The target was (R)-2-hydroxyglutarate dehydrogenase (hgdH) from Acidaminococcus fermentans.

Target sequence: MKVLCYGVRDVELPIFEACNKEFGYDIKCVPDYLNTKETAEMAAGFDAVILRGNCFANKQNLDIYKKLGVKYILTRTAGTDHIDKEYAKELGFPMAFVPRYSPNAIAELAVTQAMMLLRHTAYTTSRTAKKNFKVDAFMFSKEVRNCTVGVVGLGRIGRVAAQIFHGMGATVIGEDVFEIKGIEDYCTQVSLDEVLEKSDIITIHAPYIKENGAVVTRDFLKKMKDGAILVNCARGQLVDTEAVIEAVESGKLGGYGCDVLDGEASVFGKDLEGQKLENPLFEKLVDLYPRVLITPHLGSYTDEAVKNMVEVSYQNLKDLAETGDCPNKIK

Starting nanobody, numbered sequentially: QVQLQESGGGLVQPGSSLRLSCAASGFDFSSYAMAWVRQAPGKGPEWVSSISYSGTNTWYATSVKGRFSISRDNPSKTLYLQMNSLRPEDSAVYYCARKDRVPEEYTYDYRGQGTQVTVSS

All structures and all effects on affinity described here were computed rather than measured.

## Trial 1: Y53S

The starting nanobody was the first template. Its CDR2 residue Tyr53 formed a backbone hydrogen bond with target Val177 and lay against Val177, Phe178, Glu179 and Gln189. Y53S was expected to reduce affinity greatly. The binder could no longer be placed reliably, probably because serine could not cover the surface that the ring had occupied.

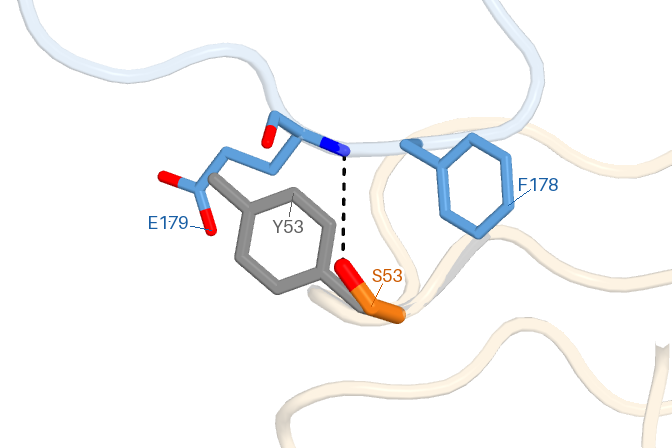
Y53S near target Phe178 and Glu179 (blue), with the old side chain gray, the new one orange and the old binder laid onto the new pose. Here and below, any dashes link polar atoms that lie close in one sampled model; some don't hold up in repeat predictions, and the text doesn't count them.

## Trial 2: S31K

S31K replaced a CDR1 serine hydrogen-bonded to target Glu179, partly through their backbones. A large reduction in affinity was predicted, and the binding geometry became uncertain. Although lysine might have paired with Glu179, it may instead have been repelled by the target's nearby Lys181.

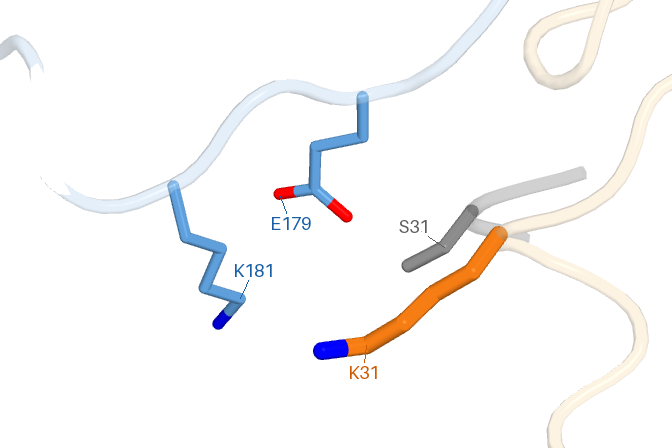
S31K with target Glu179 and Lys181.

## Trial 3: E105G

Glu105 in CDR3 had no consistent contact with the target. E105G was expected to enhance affinity and entered the template.

Gly105 only grazed target Pro207 and Ile209, but its neighbours made new contacts. Binder Arg101 exchanged a hydrogen bond to the backbone of target Glu179 for a salt bridge with Asp176, and binder Pro103 settled against target Pro99. Glycine may have let the loop adjust, while also removing a negative charge near an acidic surface.

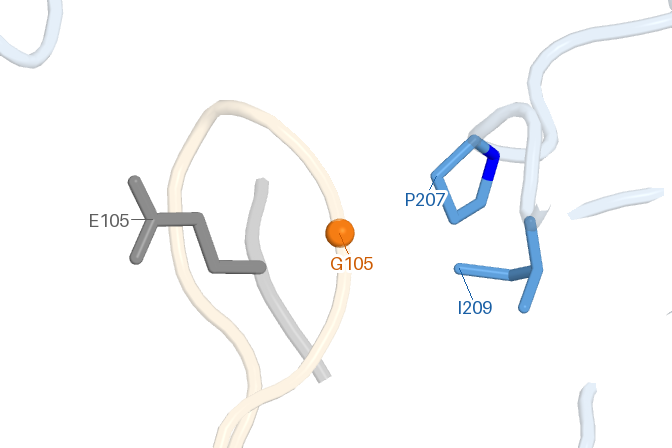
E105G with target Pro207 and Ile209.

## Trial 4: D100F

D100F put an aromatic ring in place of a CDR3 aspartate that only brushed target Phe178. The change was expected to reduce affinity sharply. No dependable arrangement of the complex emerged, so contacts offered no explanation, though the bulky ring may have disturbed the loop.

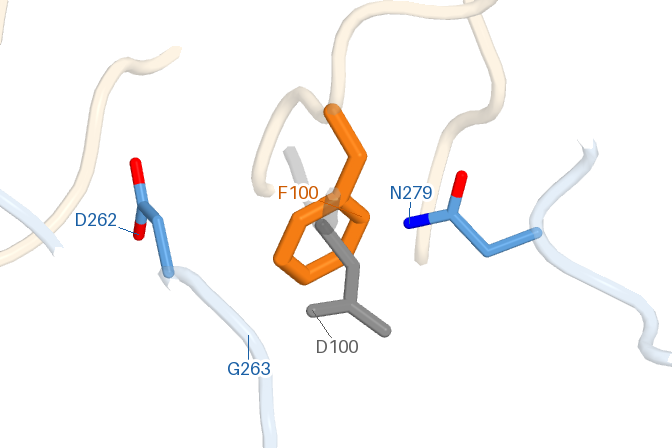
D100F with target Asp262, Gly263 and Asn279, the old binder laid onto the new pose.

## Trial 5: Y106L

Tyr106 in CDR3 rested on target Val177, Phe178, Pro207 and Ile209. With Y106L, predicted affinity fell steeply, and the binder's position was poorly defined. Leucine was also hydrophobic, but presumably lacked the reach and flat face needed to span this nonpolar patch.

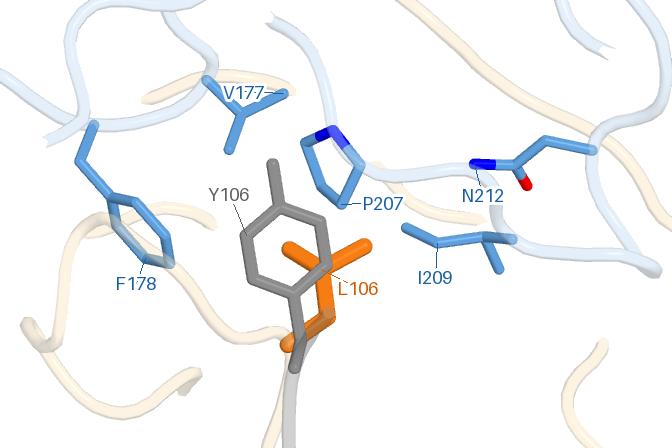
Y106L with target Val177, Phe178, Pro207, Ile209 and Asn212.

## Trial 6: D100I

D100I returned to the CDR3 aspartate that lightly touched target Phe178. This change was expected to enhance affinity, and it joined E105G in the template.

Ile100 made equally marginal contact, so the interface did not explain the gain. Loss of charge alone seemed insufficient, since phenylalanine had also removed it. The smaller, β-branched isoleucine may have supported the loop's shape better.

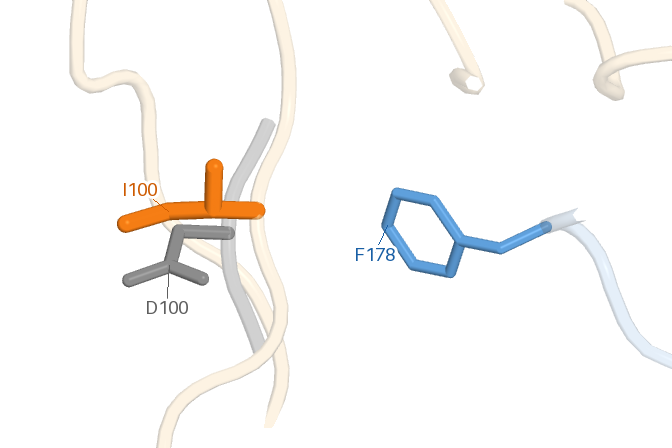
D100I with target Phe178.

## Trial 7: Y32I

Y32I altered a CDR1 tyrosine that leaned on target Phe178. The expected result was much lower affinity.

Ile32 still met Phe178, but binder Tyr53 lost its packing against target Val177, as did binder Arg101 against target Gly155. New contacts from binder Trp47 to target Asn212 and from binder Glu104 to target Thr80 did not compensate. The ring may have helped to seat the surrounding loops.

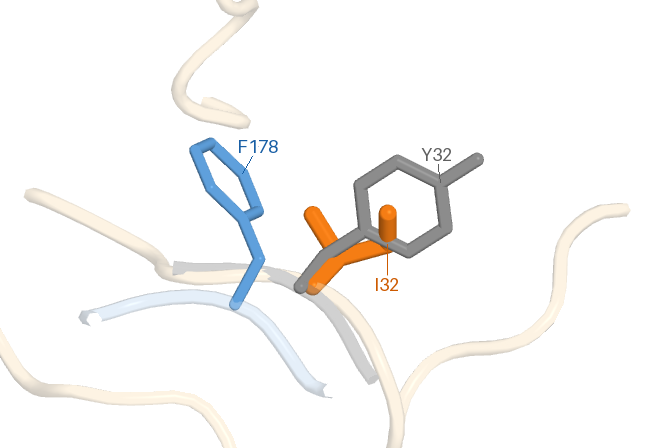
Y32I with target Phe178.

## Trial 8: Y53N and K99I

Y53N removed the binder ring lying along target Val177 to Glu179 and Gln189, while K99I replaced a CDR3 lysine that contacted target Phe178. Together they were expected to reduce affinity severely, and no reliable binding mode remained. The earlier Y53S result made loss of the ring a plausible cause, although K99I could have contributed.

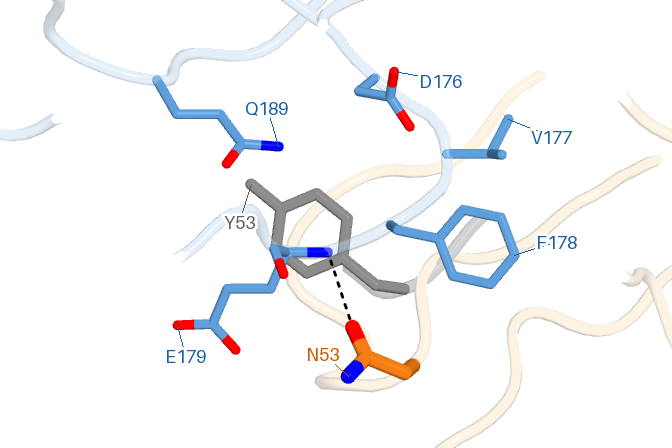
Y53N with target Asp176, Val177, Phe178, Glu179 and Gln189.

## Trial 9: K99M and Y106M

K99M and Y106M changed two binder residues touching target Phe178, with Tyr106 also reaching Val177, Pro207 and Ile209. A large loss of affinity was predicted.

Met99 retained its contact, whereas Met106 kept Phe178 and Ile209 but missed Val177 and Pro207. Binder Arg101 also approached the like charge of target Arg159, while binder Pro103 and Glu104 gained contacts with target Phe97 and Thr80, respectively. As with Y106L, poorer coverage of the nonpolar patch seemed the likely cause, though neither change was tested alone.

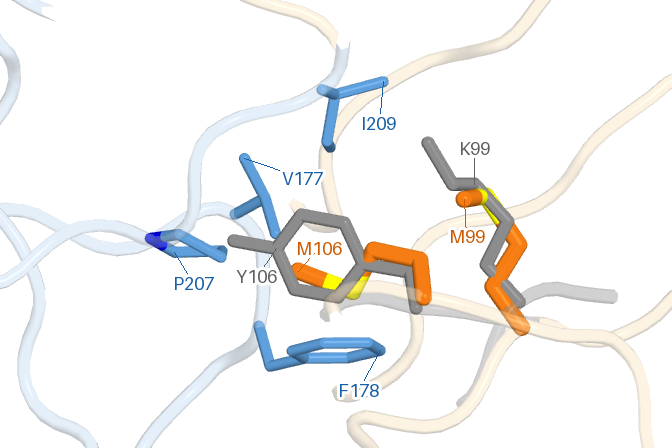
Y106M and K99M with target Val177, Phe178, Pro207 and Ile209.

## Trial 10: N57R and K99M

Asn57 in CDR2 was hydrogen-bonded to target Glu175, and binder Lys99 lay against target Phe178. Combining N57R with K99M was expected to enhance affinity, and both were carried into the template.

Arg57 formed a salt bridge with Glu175 and reached target Leu192, while Met99 stayed against Phe178. Arginine's charge and length may have helped, as may an uncharged side chain beside the ring, but their contributions could not be separated. The result did point further toward Y106M as the liability in the preceding trial.

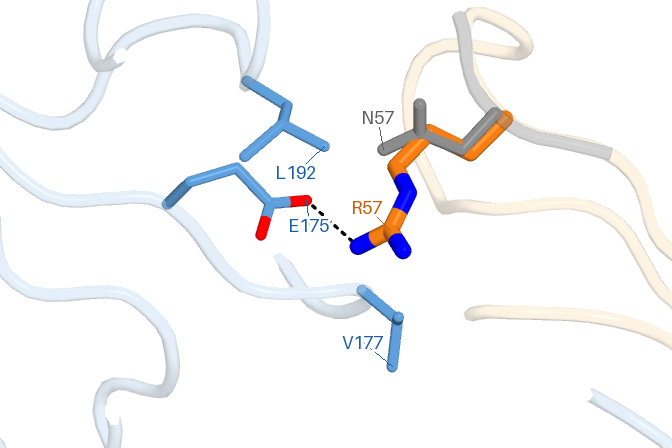
N57R with target Glu175, Val177 and Leu192.

## Trial 11: A33M and R57N

A33M enlarged a CDR1 alanine tucked against target Val177 and Phe178, and R57N removed the binder arginine engaging target Glu175 and Leu192. Affinity was expected to drop substantially, and the complex could not be modelled with confidence. Because earlier templates had accommodated Asn57, crowding by Met33 was the more likely explanation, though it was not isolated.

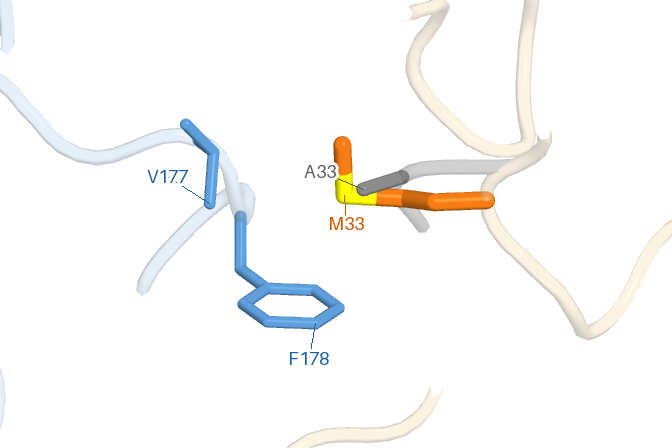
A33M with target Val177 and Phe178.

## Trial 12: S31Y

S31Y revisited the binder serine hydrogen-bonded to target Glu179. It was expected to leave affinity about the same and was not retained.

Tyr31 preserved the backbone bond and lay against target Glu179 and Lys181, while binder Pro103 reached target Phe97. The serine's other hydrogen bond disappeared, and binder Asp28 lost both its salt bridge with Lys181 and its unfavorable proximity to Glu179. These effects may have cancelled. Tolerance of tyrosine suggested that charge, more than size, had been the problem with S31K.

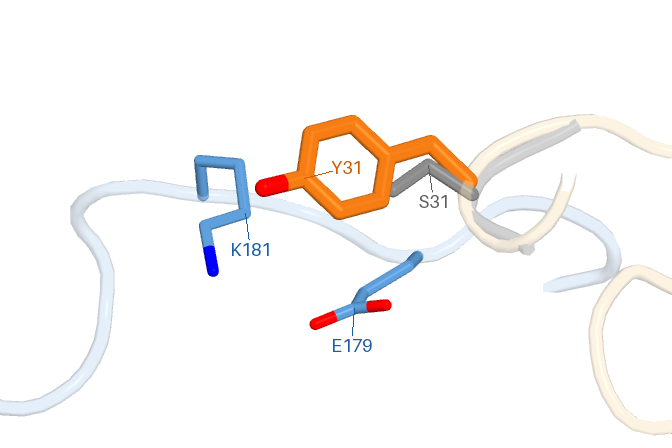
S31Y with target Glu179 and Lys181.

## Trial 13: D28Y

Asp28 in CDR1 paired with target Lys181 but also sat near the negative Glu179. Little effect on affinity was predicted for D28Y, and the template stayed as it was.

Tyr28 merely skimmed Lys181, so an attraction and a repulsion had gone together, perhaps offsetting each other. Other shifts were also mixed. Binder Arg57, Pro103 and Glu104 gained contacts with target Glu175, Phe97 and Thr80, respectively, while binder Tyr32, Arg101 and Glu104 lost those with target Phe178, Gly155 and Arg235.

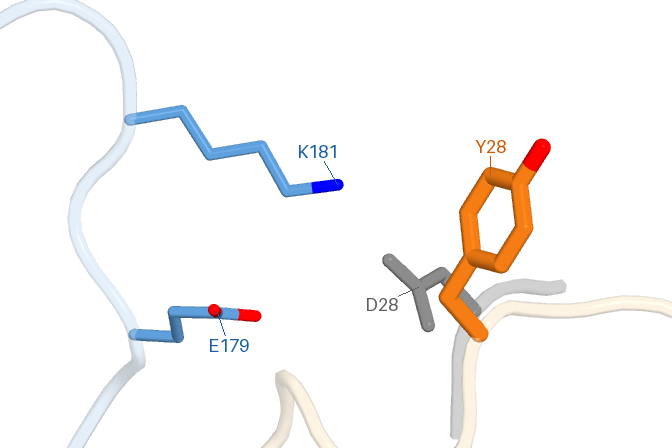
D28Y with target Glu179 and Lys181.

## Trial 14: M99S

M99S shortened the CDR3 methionine beside target Phe178. Expected affinity was essentially unchanged, so the template kept Met99. Ser99 still contacted Phe178, and binder Arg57 added packing against target Glu175. A long hydrophobic side chain therefore appeared unnecessary at position 99.

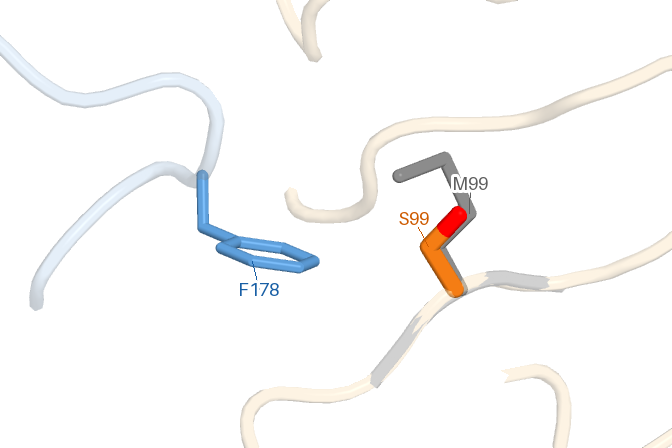
M99S with target Phe178.

## The final design

The best design was the template from trial 10, carrying N57R, K99M, D100I and E105G. Together these changes were expected to enhance affinity greatly over the start, and the interface was modelled with confidence.

Final sequence: QVQLQESGGGLVQPGSSLRLSCAASGFDFSSYAMAWVRQAPGKGPEWVSSISYSGTRTWYATSVKGRFSISRDNPSKTLYLQMNSLRPEDSAVYYCARMIRVPEGYTYDYRGQGTQVTVSS

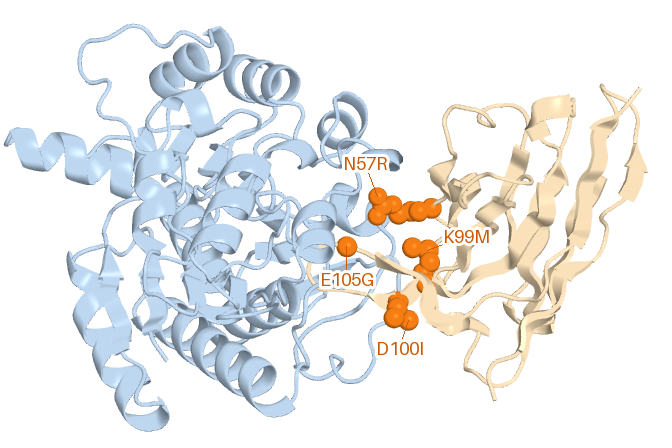
The final complex, with the target pale blue, the binder pale orange and the side chains differing from the start as orange spheres.

The predictions favored a binder that enclosed target Val177 and Phe178 with aromatic side chains at Tyr32, Tyr53 and Tyr106, probably with a small residue at position 33. Binder Trp47, Ser52 and Trp59 also lined the interface but were never varied. Around this core, the favored design matched charges, pairing binder Arg57, Arg101 and Glu104 with target Glu175, Asp176 and Arg235, respectively. Within CDR3, isoleucine was preferred at position 100 and glycine at 105, despite little direct contact.

The binder tolerated tyrosine at position 28 or 31 and serine at 99. The predictions argued against lysine at 31, phenylalanine at 100, probably bulk at 33 and, most consistently, replacing a core tyrosine with a nonaromatic side chain.